The target is an ABM domain-containing protein from Simonsiella muelleri: MIGAVSDCSVPLENQAEFEKLMSDFIRYTRRQPGCIYYDFGRVAGNSTQYIVVQKWATEADLENYLADPEFRLKVMKIIKLAKDLLAVETFNLLI

The starting design is a 91-residue minibinder: GKKKLSKEEIEKITEKVYDKFKKDEGNDESFYKYIYLLVEAVSSGNEEDQIKFFEEYFEYAKSKGKSSISVFKNFMKIYNLVKSLLEKIQQ

In silico complex, binder last:
Amino acid sequence: MIGAVSDCSVPLENQAEFEKLMSDFIRYTRRQPGCIYYDFGRVAGNSTQYIVVQKWATEADLENYLADPEFRLKVMKIIKLAKDLLAVETFNLLI
Amino acid sequence: GKKKLSKEEIEKITEKVYDKFKKDEGNDESFYKYIYLLVEAVSSGNEEDQIKFFEEYFEYAKSKGKSSISVFKNFMKIYNLVKSLLEKIQQ
């Protein structure tokens, strides 16, 4: 199984739109083959920071998801609202 | 309001980003062109142009044998640097 984590900063004026688009994006993502978990949250005590956490059955499932043009269309609408984007970190789940 | 960038300002940012990533992404005219398109798209706020860049960059990087995971990680680094540099100039 593959885990993925990323974070970003979203300016206050963009947060309502960011969260609306993320809700649609999460519904889309959770339907993709091999998606076990996908959610995001705002960091407690930090009004502009968000964290995204993912779990995928296989690396191939994550690869296929990222290769989908629909993913790229949807994700671009979201990331343009954010600052200080961190590239997704991927890791093998050991347990 | 944001100020519109001159062609020369866009080229300077493009060269900075290209120089930083060319060892990892490709030291060729195609990679330079993709960065130039991204800088233009981000500076104008044009969503369709940013999507076009992502599609063209994705195809370019996949043609070099990179995985989709690697391509997306690198795209995010490039995109973040472009936004950071533009923010400094457009303030």
């Amino acid at each position: 199984m593959i885990g993925a984590v990323s974070d970003c900063s979203v300016p206050l004026e963009n947060q309502a739109e960011f969260e609306k688009l993320m809700s649609d994006f999460i519904r889309y993502t959770r339907r993709q083959p091999g998606c076990i978990y996908y959610d995001f949250g705002r960091v407690a005590g930090n009004s502009t920071q968000y964290i995204v956490v993912q779990k995928w059955a296989t690396e191939a499932d994550l690869e296929n998801y990222l290769a989908d043009p629909e993913f790229r269309l949807k994700v671009m609408k979201i990331i343009k609202l954010a600052k200080d984007l961190l590239a997704v970190e991927t890791f093998n789940l050991l347990i | 309001g944001k100020k519109k960038l001159s062609k020369e300002e866009i080229e300077k940012i493009t060269e900075k980003v290209y120089d930083k990533f060319k060892k990892d992404e490709g030291n060729d005219e195609s990679f330079y062109k993709y960065i130039y398109l991204l800088v233009e798209a981000v500076s104008s706020g044009n969503e369709e142009d940013q999507i076009k860049f992502f599609e063209e960059y994705f195809e370019y990087a996949k043609s070099k044998g990179k995985s989709s995971i690697s391509v997306f990680k690198n795209f995010m680094k490039i995109y973040n640097l472009v936004k950071s540099l533009l923010e400094k100039i457009q303030q």

The binder's helices 3 and 4 lie against a mostly helical stretch of the target, running from Glu59 to Thr90. The target offers a hydrophobic patch (Leu66, Phe71, Leu73, Val75, Met76, Ile79, Leu85 and Val88), bordered by its charged Glu63, Arg72 and Lys80. All structures and outcomes here are computed, and none has been tested in the lab.

Each step mutates the template, meaning the best design so far.

## Step 1: K62M and S68N

The binder's Lys62, in helix 3, only grazes target Glu63. Its Ser68, in helix 4, hydrogen bonds to Glu63 and packs against that residue and target Leu66.

The double mutant ranks lower and is dropped. Met62 finds no lasting partner, while Asn68 still hydrogen bonds to Glu63 but loses Leu66. Either the larger side chain at 68 or the missing positive charge near Glu63 could be responsible.

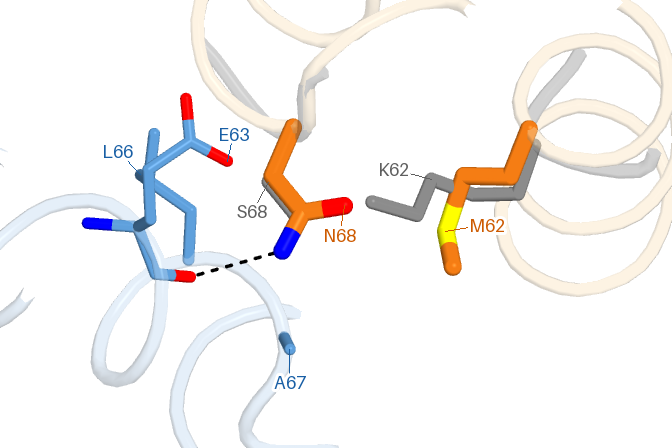
S68N and K62M near target Glu63, Leu66 and Ala67, with old side chains in gray, new ones in orange and target residues in blue. In every panel, a dashed line is a polar contact in that particular model; the text counts only contacts that most of the models share.

## Step 2: G45D and N80D

Binder Gly45 sits in a loop with no regular target contact. Binder Asn80, in helix 4, packs against target Asp84 and Leu85 and hydrogen bonds to their backbone.

This pair comes out ahead in the prediction and becomes the template. Asp45 forms a salt bridge with target Lys80, and Asp80 keeps the contacts asparagine made, though binder Lys73 stops packing on target Thr90. The added charge pair is a plausible explanation, but the two mutations arrive together, so neither can claim the credit.

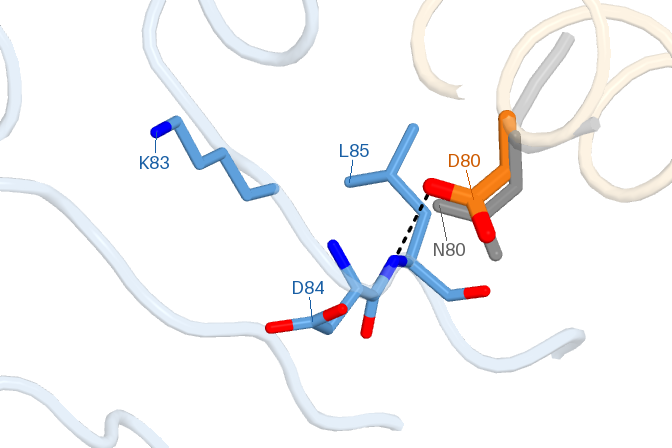
N80D beside target Lys83, Asp84 and Leu85.

## Step 3: F58H

Phe58, in the binder's helix 3, rests against target Ala67 and Arg72.

With histidine there, the design ranks higher, so F58H is carried forward. His58 gives up Ala67 but both packs against Arg72 and hydrogen bonds to it. Nearby contacts shift too, with binder Lys62 gaining a salt bridge to target Glu63 and binder Ser67 losing its hydrogen bond there. Histidine probably suits arginine because it offers a flat ring together with a nitrogen that can accept a hydrogen bond.

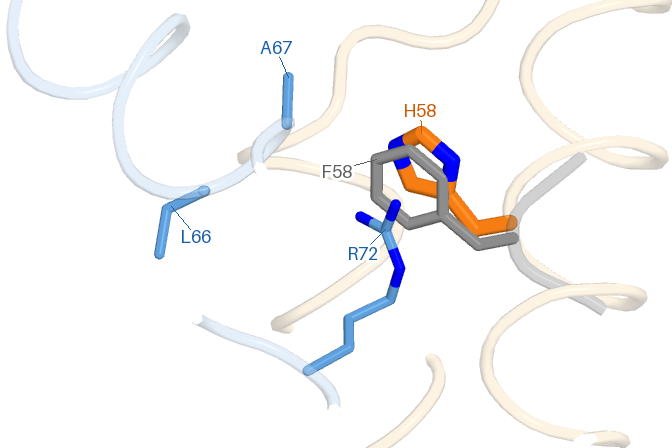
F58H with target Leu66, Ala67 and Arg72.

## Step 4: E55R

The binder's Glu55, also in helix 3, forms a salt bridge with target Arg72 and packs against it and target Pro69.

The charge reversal falls far behind in the prediction. Arg55 makes no consistent target contact, and even the distant salt bridge from binder Glu87 to target Lys83 disappears. Replacing attraction to Arg72 with repulsion likely unsettles the whole interface.

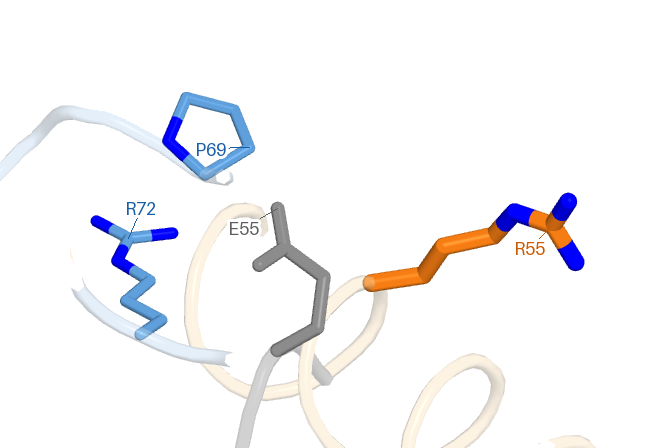
E55R near target Pro69 and Arg72.

## Step 5: I69L

Early in helix 4, binder Ile69 touches target Glu59, Leu62, Glu63 and Leu66, and its backbone hydrogen bonds to Glu63.

The ranking hardly moves, and the template keeps isoleucine. Leu69 retains the backbone bond and packs on target Leu66 and Thr90, while binder Lys73 loses Thr90 and binder Phe72 loses Leu66. This spot seems to accept more than one hydrophobic shape.

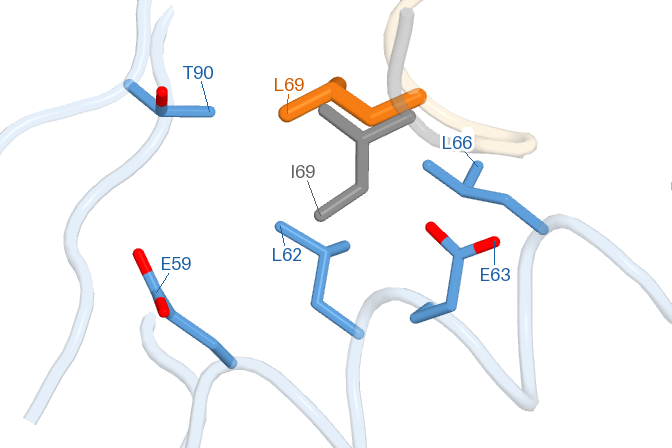
I69L among target Glu59, Leu62, Glu63, Leu66 and Thr90.

## Step 6: H58K

Binder His58 lies against target Arg72 and hydrogen bonds to it.

Lysine ranks far lower, so histidine stays. Lys58 scarcely reaches Arg72, and the binder loses contacts from Glu47 to target Lys80 and from Ile51 to target Met76, while gaining a few others. Unlike phenylalanine and histidine, lysine has no ring and carries a full positive charge, which probably makes it a poor neighbor for arginine.

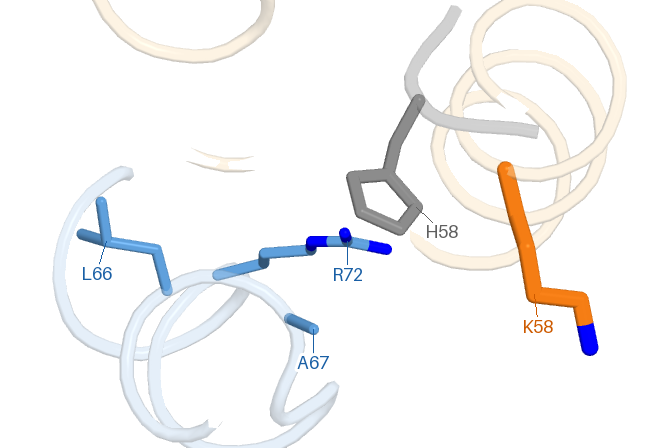
H58K with target Leu66, Ala67 and Arg72.

## Step 7: I51V and F72Y

In helix 3, binder Ile51 packs on target Leu73 and Met76. In helix 4, binder Phe72 sits among target Leu66, Phe71, Val75 and Val88.

The result is level with the template, and neither mutation is kept. Val51 reaches both of isoleucine's partners, and Tyr72 holds all of phenylalanine's except Val75. Both apparently preserve enough hydrophobic packing.

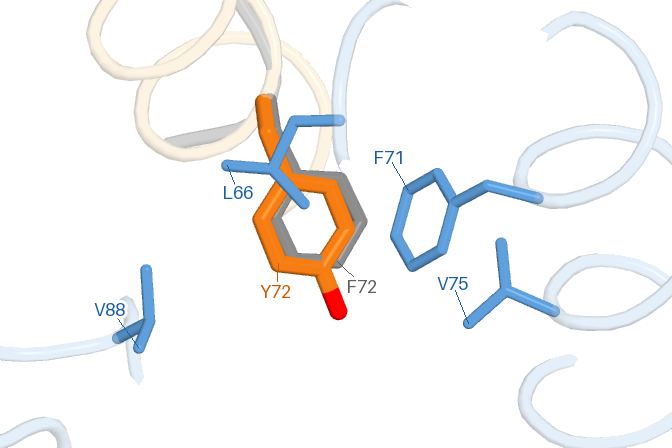
F72Y among target Leu66, Phe71, Val75 and Val88.

## Step 8: I69V and M76I

Binder Ile69 contacts target Glu59, Leu62, Glu63 and Leu66. Farther along helix 4, the binder's Met76 packs on target Ile79 and Leu85.

Again the ranking is about the same, and the template stands. Val69 keeps Leu62, Leu66 and the backbone bond to Glu63, while Ile76 adds target Ala87 to methionine's contacts. Binder Lys73 lets go of target Thr90, as in step 5, which suggests that contact is dispensable.

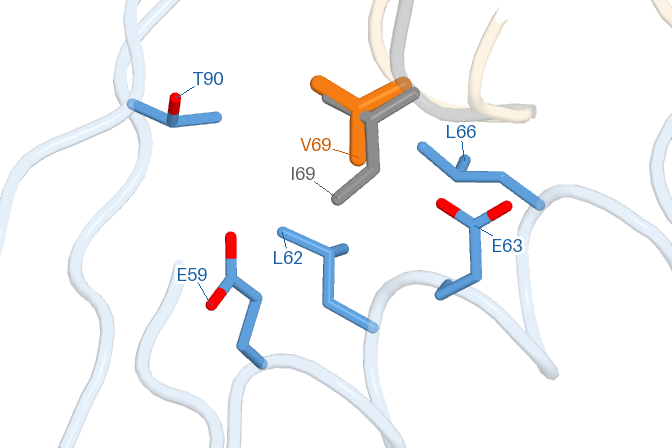
I69V with target Glu59, Leu62, Glu63, Leu66 and Thr90.

## Step 9: E59A

The binder's Glu59 belongs to helix 3 and has no stable contact with the target.

Alanine makes no real difference to the prediction and is not adopted. It has no target partner either, so the position probably lies outside the interface.

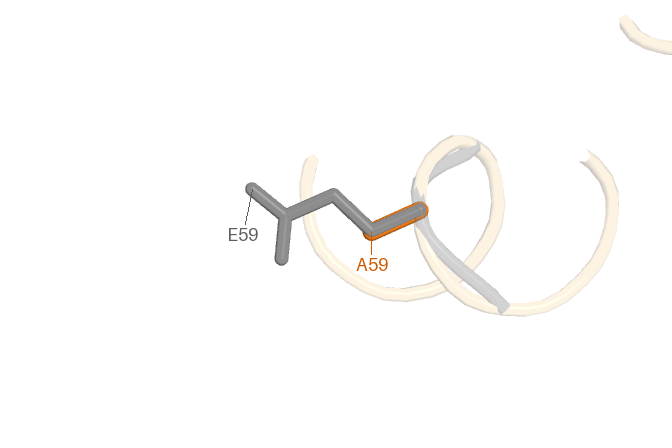
E59A, with no target residue close enough to draw.

## Step 10: K83Q

Late in helix 4, the binder's Lys83 hydrogen bonds to the backbone of target Ile79, Lys80 and Ala82, where a target helix ends.

The mutant ranks alongside the template, which keeps lysine. Gln83 bonds only to Ala82. Lysine is a natural match for the free carbonyls at a helix end, yet losing some of those bonds has no evident cost, and the contacts don't show why.

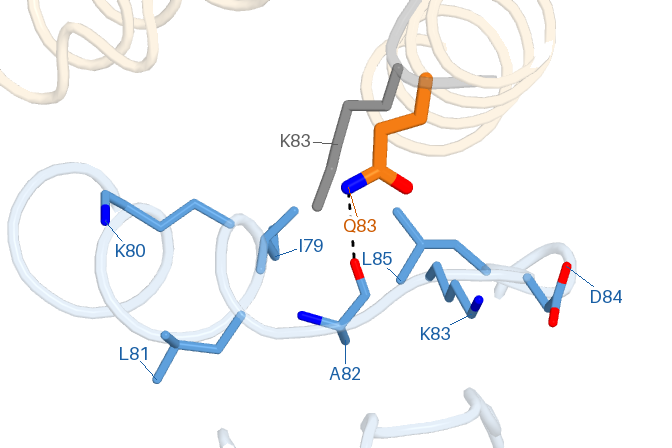
K83Q beside the target stretch from Ile79 to Leu85.

## Step 11: F72Y and M76L

Binder Phe72 packs on target Leu66, Phe71, Val75 and Val88, and binder Met76 on target Ile79 and Leu85.

Together the mutations come out neither ahead nor behind, and are set aside. Tyr72 keeps every partner this time, while Leu76 touches only Ile79. With methionine, isoleucine and leucine all workable, position 76 seems undemanding about hydrophobic shape.

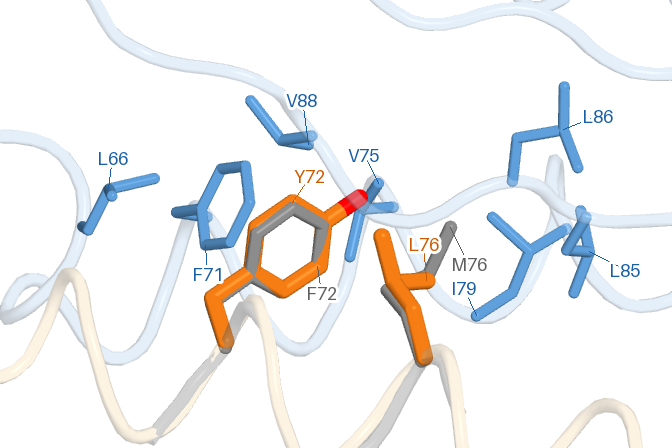
F72Y and M76L with target Leu66, Phe71, Val75, Ile79, Leu85 and Val88.

## Step 12: I51E

Binder Ile51 covers target Leu73 and Met76.

Glutamate puts the design far behind, and it is discarded. Glu51 just brushes Leu73, and two salt bridges vanish, binder Glu47 to target Lys80 and binder Glu55 to target Arg72. A carboxylate would have to shed water against a nonpolar surface here, which probably shifts helix 3 out of place.

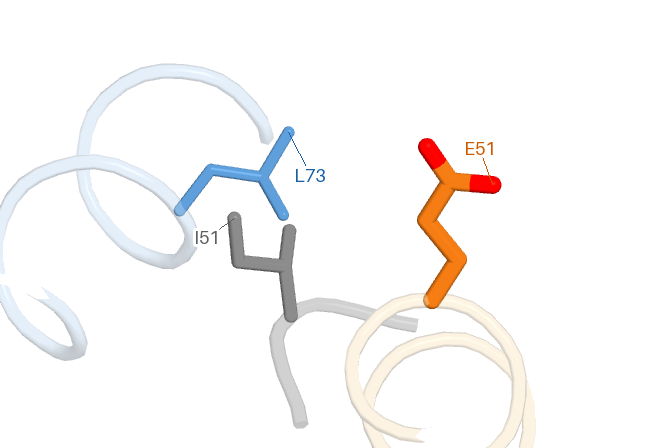
I51E near target Leu73, with the earlier binder superimposed on the new pose.

## Step 13: I51V and D80S

Binder Ile51 rests on target Leu73 and Met76, while binder Asp80 packs against target Asp84 and Leu85 and hydrogen bonds to their backbone.

No clear change in rank follows, so the template remains. Val51 keeps both contacts, and Ser80 holds on to Leu85 alone. Position 80 apparently needs no negative charge, which hints, without proving, that Asp45 mattered more in step 2.

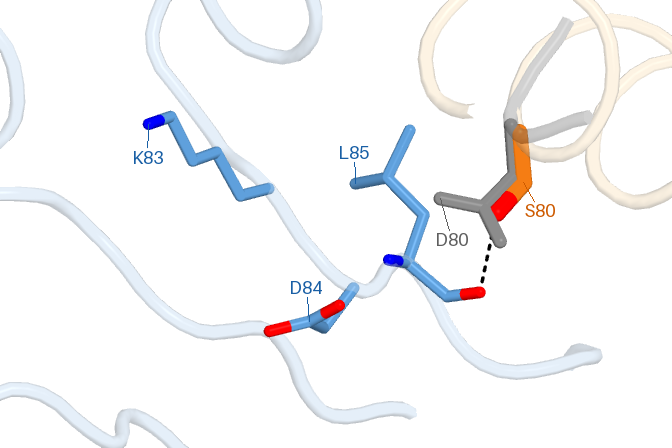
D80S beside target Lys83, Asp84 and Leu85.

## Step 14: F72Y

Here the only residue mutated is binder Phe72, which contacts target Leu66, Phe71, Val75 and Val88.

Tyrosine roughly ties with phenylalanine and is not retained. It loses Val75 and makes no hydrogen bond to the target, so the ring presumably does the work in both.

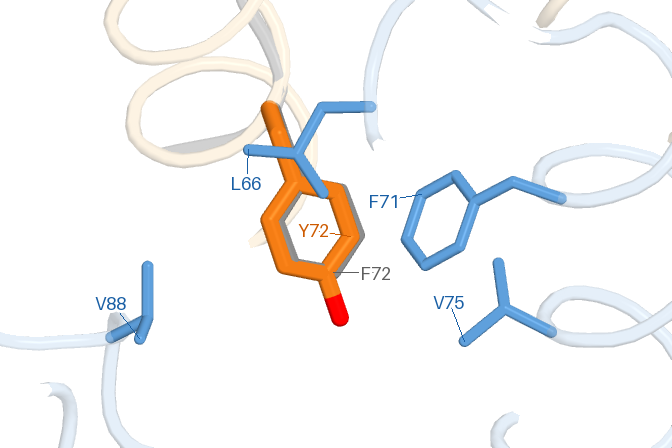
F72Y against target Leu66, Phe71, Val75 and Val88.

## Step 15: I51V

This mutation, made by itself, trims one carbon from binder Ile51, which lies on target Leu73 and Met76.

The design ranks about where it did, and isoleucine stays. Val51 touches the same residues. Set beside glutamate, this suggests that being nonpolar counts for more here than exact size.

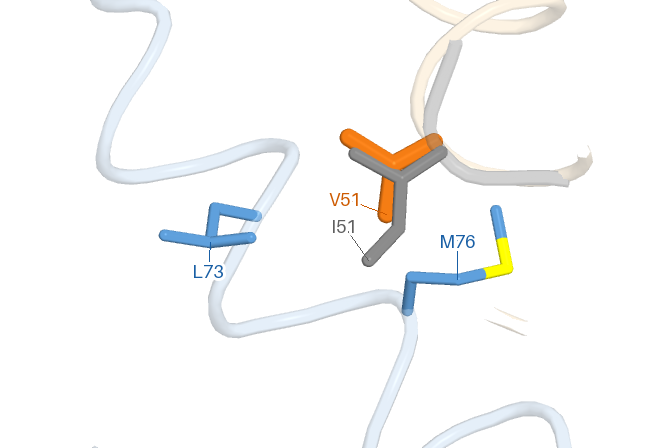
I51V with target Leu73 and Met76.

## Step 16: Q50M and Y79F

Binder Gln50, in helix 3, packs on target Met76. Binder Tyr79, in helix 4, lies across target Met76, Ile79, Lys80 and Leu85.

The prediction is essentially unchanged, and so is the template. Met50 and Phe79 reproduce the old contacts, so neither the amide nor the hydroxyl appears essential.

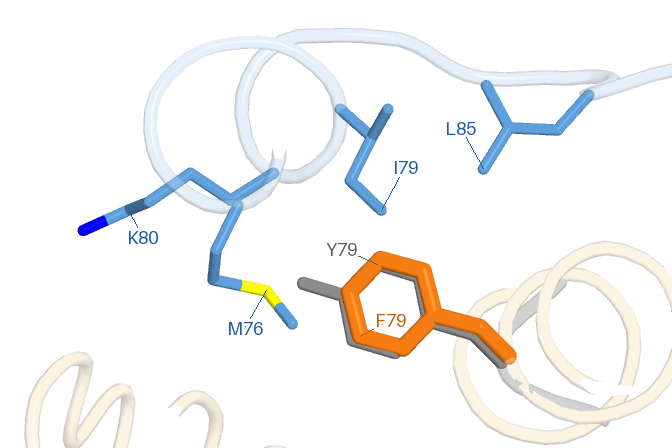
Y79F against target Met76, Ile79, Lys80 and Leu85.

## What the target wants

The best design overall comes from step 3 and carries G45D, F58H and N80D. It ranks higher than the start, and its interface is predicted with confidence.

Its sequence is: GKKKLSKEEIEKITEKVYDKFKKDEGNDESFYKYIYLLVEAVSSDNEEDQIKFFEEYHEYAKSKGKSSISVFKNFMKIYDLVKSLLEKIQQ

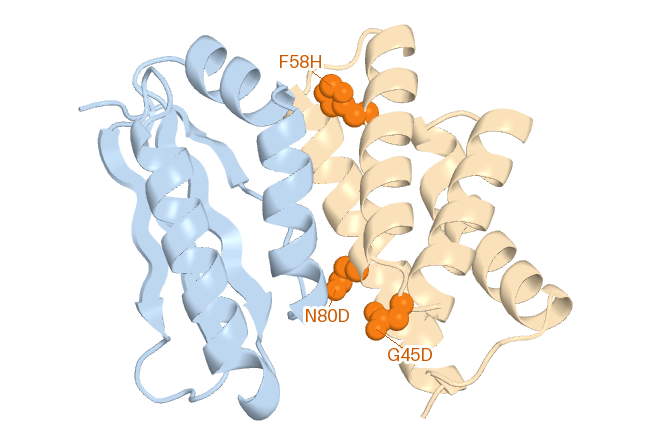
The final complex, with the target in pale blue, the binder in pale orange and side chains that differ from the start as orange spheres.

The predictions favor a hydrophobic center with complementary charges around it. On the binder, that means isoleucine or valine at 51, aliphatic side chains at 69 and 76, and aromatic rings at 72 and 79. Conservative swaps at these positions are tolerated but bring no gain. Binder Phe54 and Phe75 also cover target Met76, though neither is varied.

Around that center, the predictions favor Glu55 and His58 on the binder to meet target Arg72. The best design also faces target Lys80 with Asp45 and Glu47, holds target Glu63 with Ser68 and Lys62, and offers polar side chains at 80 and 83, with some latitude, to the target's exposed backbone.

The clearest things to avoid are a positive charge at binder position 55 or 58, next to target Arg72, and a carboxylate at 51, against target Leu73 and Met76.